Shaping a minibinder against a bacterial amidase

The starting design is a 64-residue minibinder that lays its third helix across the target, a bacterial N-acetylmuramoyl-L-alanine amidase domain-containing protein. The loop leading into that helix also meets the target, as does one face of the first helix.

Target sequence: MPNWKPIVGLSFSSKEFDTYCHALQWNAWRPSFIVLHNTAVPTLANRPNGLNKNHIDNLVKYYRDDRKWSAGPHLFIDDHKIWVFTPLTMSGIHSPTWNKIALGVEMLGNYATEDFNKGRGAAVRENAVAAMATLCAVLGINPNTMKLHKEDPKTTHKCPGAKVNKVDVLNEVEQLLLLRHGNEHSVVHQ

Starting binder: MTEEEKKIREEFIEKAEKLVNSKDGKLTPEEIKILKALIKYLESNIEPDIEDVNFLIYLLDKIE

Predicted complex (target, then binder):
């Protein structure tokens, strides 16, 4: 009988998320790559103010009590915050082929139809890129190993939607990592 | 598939069928169409994807 993993249920800015991840102990479960998802439903329009704690609590209720899952995806990303759901140091449930070896990052929205390059979708993308850069840095993951959910042979869905260009996202993660590394070198150590 | 997993899937299908048959008019015709497709998918031996689960959760919360 699967034990329910303790859900974090906290929200962070991208800078707060970076601090949070650097404070974690990464020894128990160590993922090899990241799988990028979108929720599809709810859309950004269905959640005009982004995600809130009640939305997260409802997901816990249904994943645990109705679906009898032991966990869910690791992050939900909205246009304001990064929500940690399944503890990052434990395996999640988000991609049937890759659950045991990959982190699941869920972007709020439907990027088959909603804009990923402007407005709220661009803000979601910015937070997802920041979150993935942090995860790659703390775990030593090469960003080029990232997968889109639709690449899982066991899914029939087109998640995260055709407007998500994998190469563009990967390049943004790489550029952010380079920028952060350069800033680290500019700090004078005593 | 274990008997426990089969029971959970059947309960999930039952909830989805209740929504399709709802007379409240709170679901759009497109939502009903997608939900009917989900029921057919769940009736197969293919494990539901997270998007399918999240869709049903969203609709259950929207109505009730």

The binder's Ile50 and Val53 sit against a largely aromatic patch around target Trp69. To one side, the binder's acidic Asp49, Glu51 and Asp52 face target His149 and His157. Further along the helix, binder Ile57 and Leu60 rest on target Tyr62, while the first helix covers target Asp66, Arg67 and Lys68.

All structures and binding outcomes here are computed predictions, not measurements. Each mutant is built on the best design so far, called the template, and compared with it. Changes always refer to the binder.

The I50Q mutant is predicted to bind the target worse. Binder Ile50 nestles among target Trp69, Pro73 and His94, and with glutamine there the binder cannot be placed reliably. A polar amide is probably a poor partner for these rings.

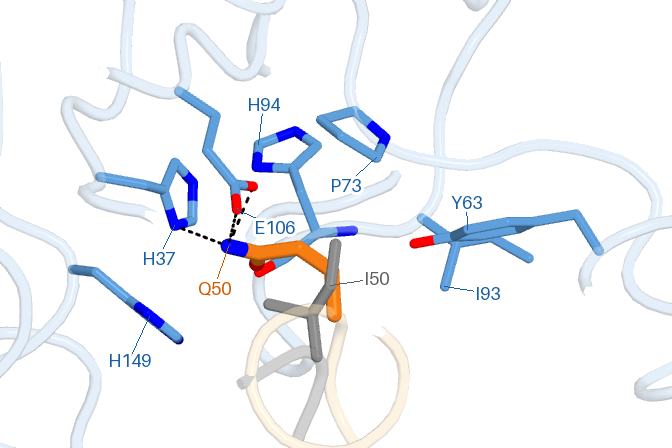
I50Q near target Tyr63, Pro73 and His94, with the old side chain in gray, the new one in orange and target residues in blue. Dashes in these pictures mark polar contacts in a single prediction; the text goes by what most predictions agree on, which may be fewer bonds.

Swap in D61M and the design is expected to be a weaker binder. Asp61, near the end of the binder's third helix, hydrogen-bonds to target Asn58. The mutant's position is uncertain, but losing that polar link is a plausible cost.

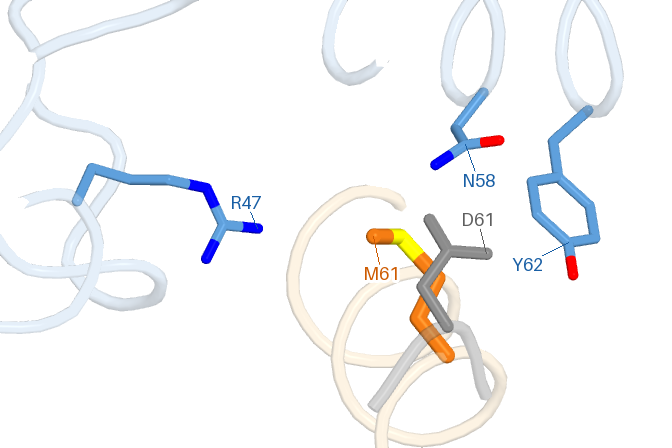
D61M beside target Arg47, Asn58 and Tyr62.

Compared with the template, Y58G produces looser predicted binding. Binder Tyr58 lies across target Val41, Pro42, Asn46 and Arg47 and hydrogen-bonds to Asn46. Glycine has no side chain to cover that surface, which may be why no dependable complex emerges.

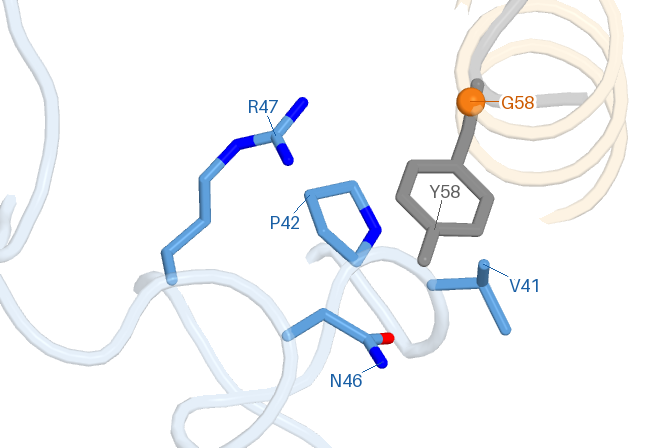
Y58G laid onto the earlier design's pose, with target Val41, Pro42, Asn46 and Arg47.

Introduced into the loop before the third helix, D49Y is a setback for modelled binding. The aspartate hydrogen-bonds to target His149 and Thr155 and touches His157. A bulky, neutral ring may not suit this polar spot, though the mutant's model is too uncertain to show it.

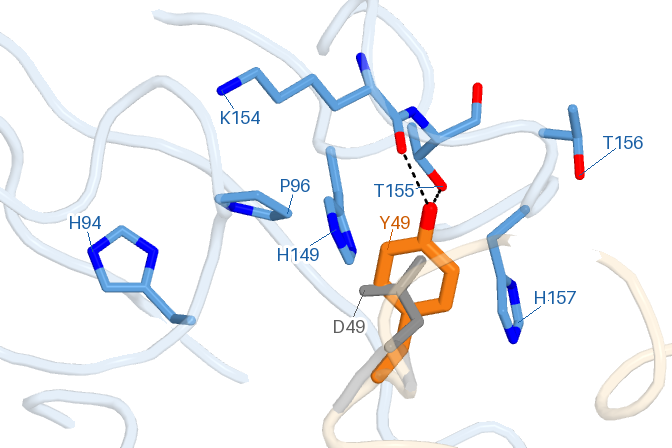
D49Y among target His149, Thr155, Thr156 and His157.

Following K15R, I57M and D61S together, the complex is predicted to be less stable. In the template, Lys15 forms a salt bridge with target Asp66, Ile57 leans on target Leu59, Tyr62 and Tyr63, and Asp61 bonds to target Asn58. The mutant has no trustworthy placement, and no single change can be blamed.

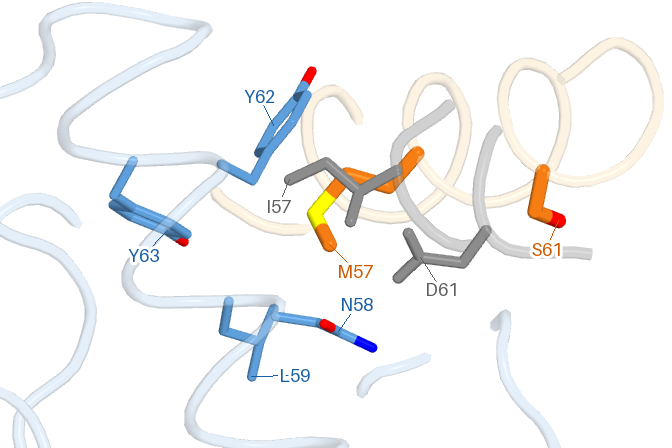
I57M and D61S with target Asn58, Leu59, Tyr62 and Tyr63.

The I57Q mutant is predicted to bind better, and it becomes the template. Glutamine keeps the isoleucine's contacts with target Leu59 and Tyr62 but leaves Tyr63. Elsewhere, binder Tyr41 gains a hydrogen bond to target Thr156, and binder Val53 reaches target Tyr62. The glutamine makes no hydrogen bond to the target itself, so the benefit may come from a small shift in how the binder sits.

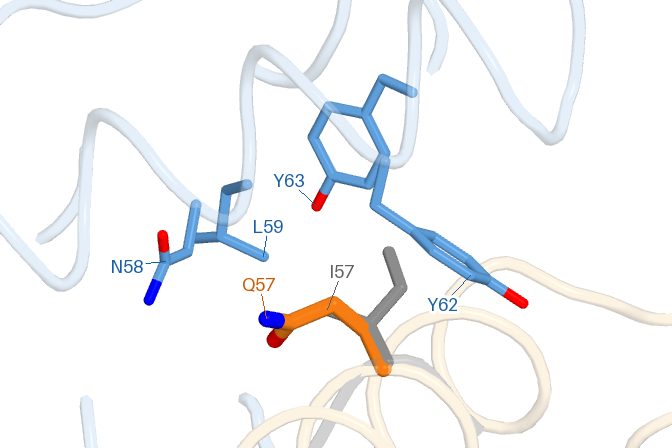
I57Q next to target Leu59, Tyr62 and Tyr63.

Swap in K15R alone and the design ends up a far weaker binder in the prediction. Lys15, on the binder's first helix, pairs with target Asp66. Arginine keeps the positive charge, yet the binder no longer settles into a clear position. The contacts do not explain so large a loss.

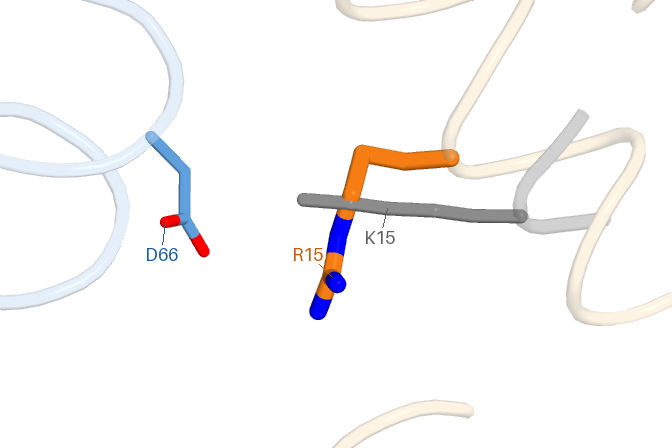
K15R with target Asp66.

Y41K and D49E together produce tighter computed binding than the template, and both are carried forward. On the binder's second helix, Lys41 preserves the tyrosine's hydrogen bond to target Thr156. Binder Glu49 keeps the aspartate's bonds to target His149 and Thr155, adds bonds to Thr156, including its backbone, and touches Pro96. Nearby, binder Glu51 gains a bond to target His37 but comes close to the like charge of target Glu106. The longer reach at position 49 is an appealing explanation, although neither change is tested alone.

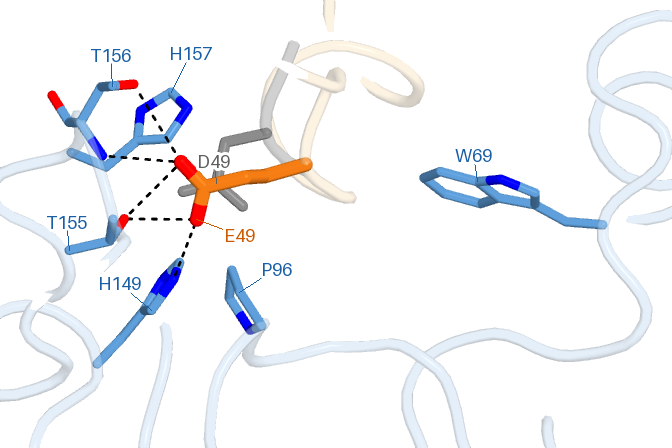
D49E among target Pro96, His149, Thr155 and Thr156.

Introduced into the third helix, L60E is a large improvement in predicted binding and joins the template. Leucine only rests against target Tyr62, whereas glutamate keeps that contact and adds a hydrogen bond. Tyrosine offers both a ring and a hydroxyl, and glutamate seems to make use of both. Other contacts shift too: binder Phe12 and Lys15 close in on target Asp66, binder Lys41 bonds to target His157, and binder Glu49 lets go of target His149 and Pro96.

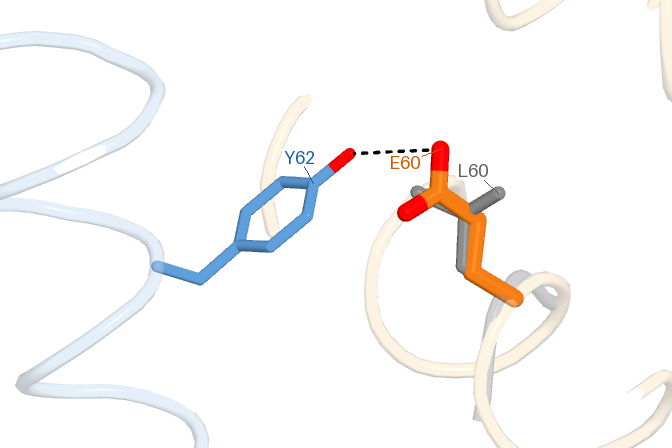
L60E beside target Tyr62.

Following D52L, Q57F and D61L, the modelled complex is far less stable. In the template, Asp52 hydrogen-bonds to target His157, Gln57 lies against target Leu59 and Tyr62, and Asp61 now only grazes target Asn58. The mutant finds no convincing fit. Making this much of the third helix hydrophobic probably mismatches a partly polar surface, but the effects cannot be separated.

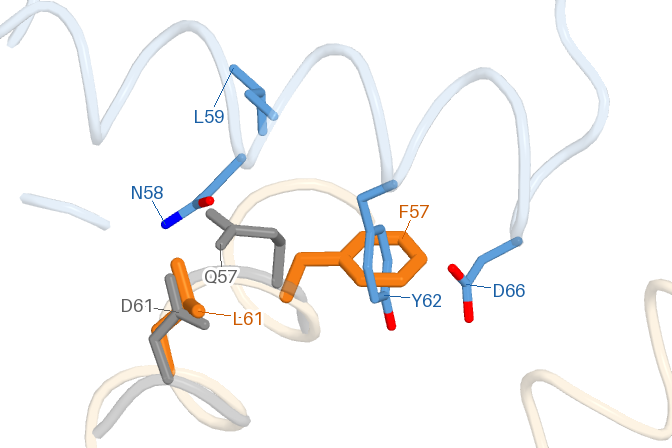
Q57F and D61L laid onto the earlier design's pose, with target Asn58, Leu59, Tyr62 and Asp66.

The F12W mutant is expected to bind worse. Phe12, on the binder's first helix, fits against target Tyr62, Asp66 and Arg67. Tryptophan stays on Tyr62 and Arg67 and hydrogen-bonds to the backbone of Asp66, but binder Ile8, Lys15 and Ile46 lose packing against target Arg67, Asp66 and Thr156, respectively. The larger ring may disturb more than its new bond repays.

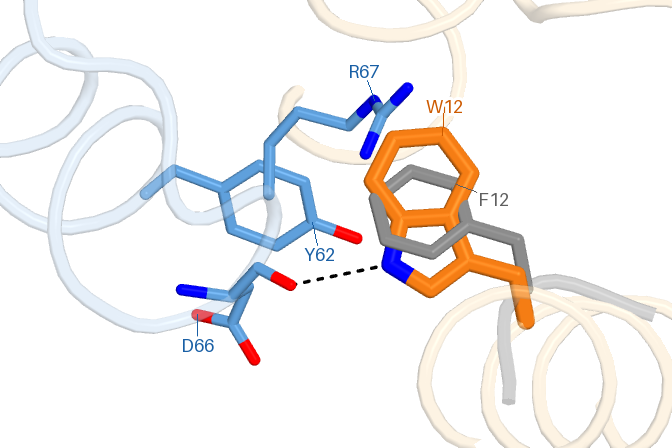
F12W with target Tyr62, Asp66 and Arg67.

Swap in P48Y and D52S and the predicted result is a much weaker binder. In the template, Pro48 touches target Arg67 and bonds to it through the backbone, while Asp52 bonds to target His157. The mutant sits in a different pose, where Tyr48 and Ser52 merely brush target Pro6 and Val8. Losing the proline's stiffness, the aspartate's bond or both may unseat the binder.

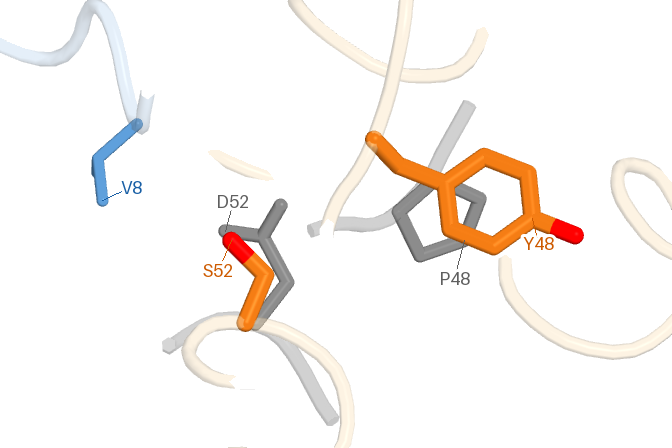
P48Y and D52S with target Val8, the old binder laid onto the new pose.

Compared with the template, I50V gives roughly equivalent computed binding and is not kept. The shorter valine loses target His37 but still meets Tyr63, Trp69, Pro73 and His94, while neighboring hydrogen bonds rearrange. Unlike glutamine, it remains a compact, branched hydrophobic residue, which appears to be what this pocket needs.

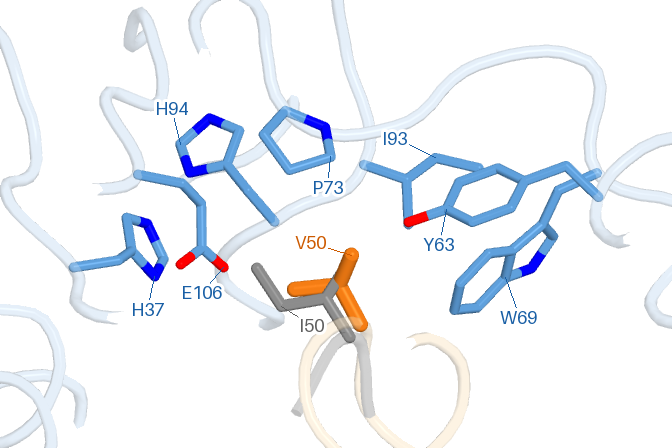
I50V among target His37, Tyr63, Trp69, Pro73 and His94.

Introduced together, R9N, I34M and D61Q improve predicted binding, and all three enter the template. Binder position 9 has no lasting contact with the target before or after. On the second helix, Met34 reaches target Val41, where isoleucine had no steady partner. Binder Gln61 trades the aspartate's faint touch on target Asn58 for a hydrogen bond to target Arg47. Both longer side chains plausibly help, but the credit belongs to the set.

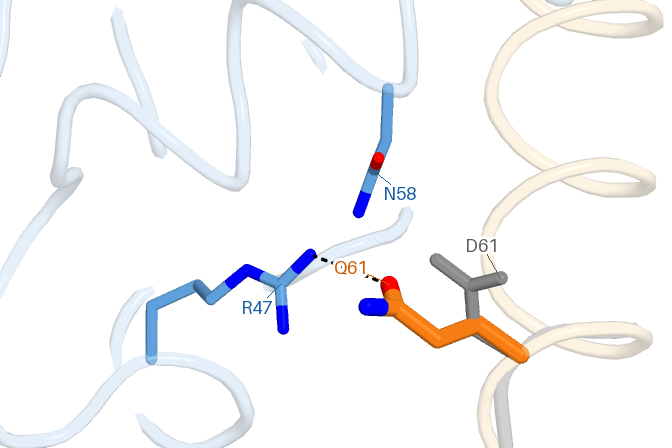
D61Q with target Arg47 and Asn58.

Following E51R, the complex is modelled as about equally stable, so the template keeps its glutamate. Binder Glu51 hydrogen-bonds to target His149 and touches His157 and Cys159, while arginine lies against target Ala40 and His157. Tolerance of a full charge reversal suggests that the negative charge is not essential here.

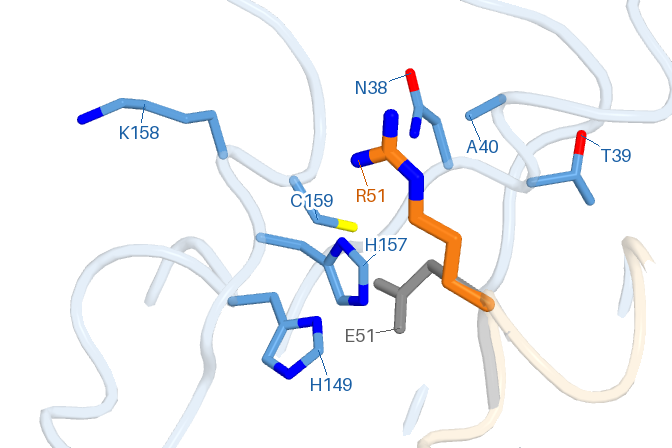
E51R near target Ala40, His149, His157 and Cys159.

The mutant with I50F, N54V and Y58F is predicted to bind worse. Binder Phe50 leaves target His37, Trp69 and His94 and picks up Leu59, Phe76 and Phe85. Binder Val54 touches target Leu59 but gives up the asparagine's hydrogen bonds to target Tyr63 and Glu106. Binder Phe58 covers the same patch as tyrosine without bonding to target Asn46. The new hydrophobic contacts apparently do not make up for what is lost, though each change's share is unknown.

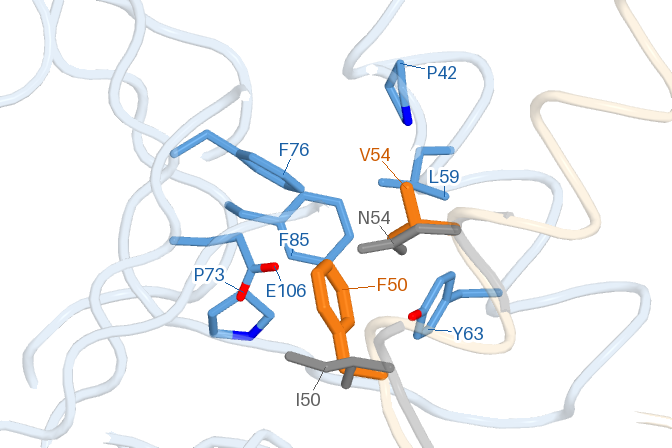
I50F and N54V with target Leu59, Tyr63, Phe76, Phe85 and Glu106.

Swap in I8L, E49D and L56V and the design is expected to bind far more weakly. Binder Leu8 keeps target Lys68 but loses Arg67, and binder Phe12 and Glu47 lose their hold on that arginine too. Binder Asp49 regains target His149 but drops the bonds to Thr156. Binder position 56 only skims target Tyr62 either way. The losses around target Arg67 and Thr156 are both plausible causes.

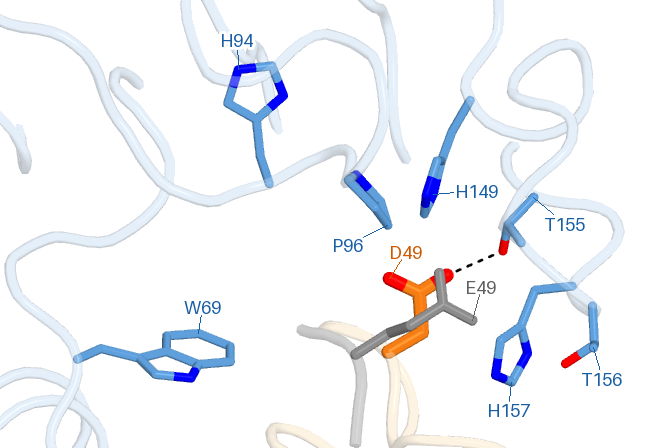
E49D among target His149, Thr155, Thr156 and His157.

The best design overall carries R9N, I34M, Y41K, D49E, I57Q, L60E and D61Q. It is predicted to bind far better than the start, with a confidently modelled interface.

Final binder: MTEEEKKINEEFIEKAEKLVNSKDGKLTPEEIKMLKALIKKLESNIEPEIEDVNFLQYLEQKIE

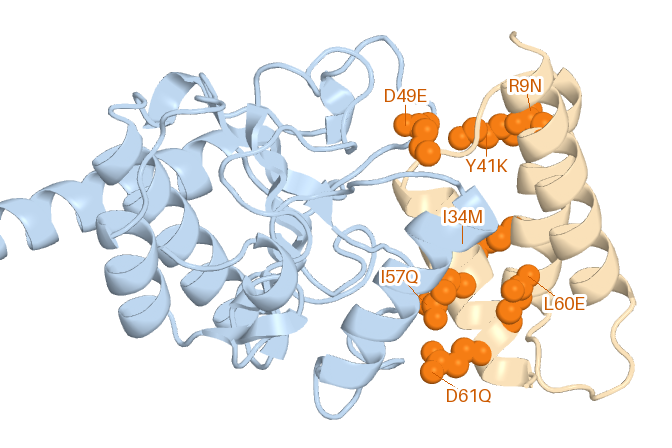
The whole final complex, with the target in pale blue, the binder in pale orange and side chains that differ from the start as orange spheres.

Against this target, the predictions favor a compact hydrophobic center surrounded by polar side chains with enough reach. Binder position 50 suits isoleucine or valine, alongside Val53, against target Tyr63 and Trp69. Binder Tyr58 is worth keeping over target Val41, Pro42 and Asn46. Beside target Tyr62, the best-supported gains are glutamine at binder position 57 and especially glutamate at 60.

With evidence only from combined changes, the predictions also favor binder Lys41 and Glu49 at target Thr156, binder Met34 at target Val41, and binder Gln61 at target Arg47. The same caution applies to keeping the binder's Ile8, Pro48 and the hydrogen-bonding Asp52 and Asn54. Position 51 accepts either glutamate or arginine, whereas the first helix does best with Phe12 and Lys15 left as they are near target Asp66 and Arg67. The models argue against enlarging those two, putting glutamine at 50 or tyrosine at 49, removing the ring at 58, and trading the third helix's hydrogen bonds for hydrophobic side chains.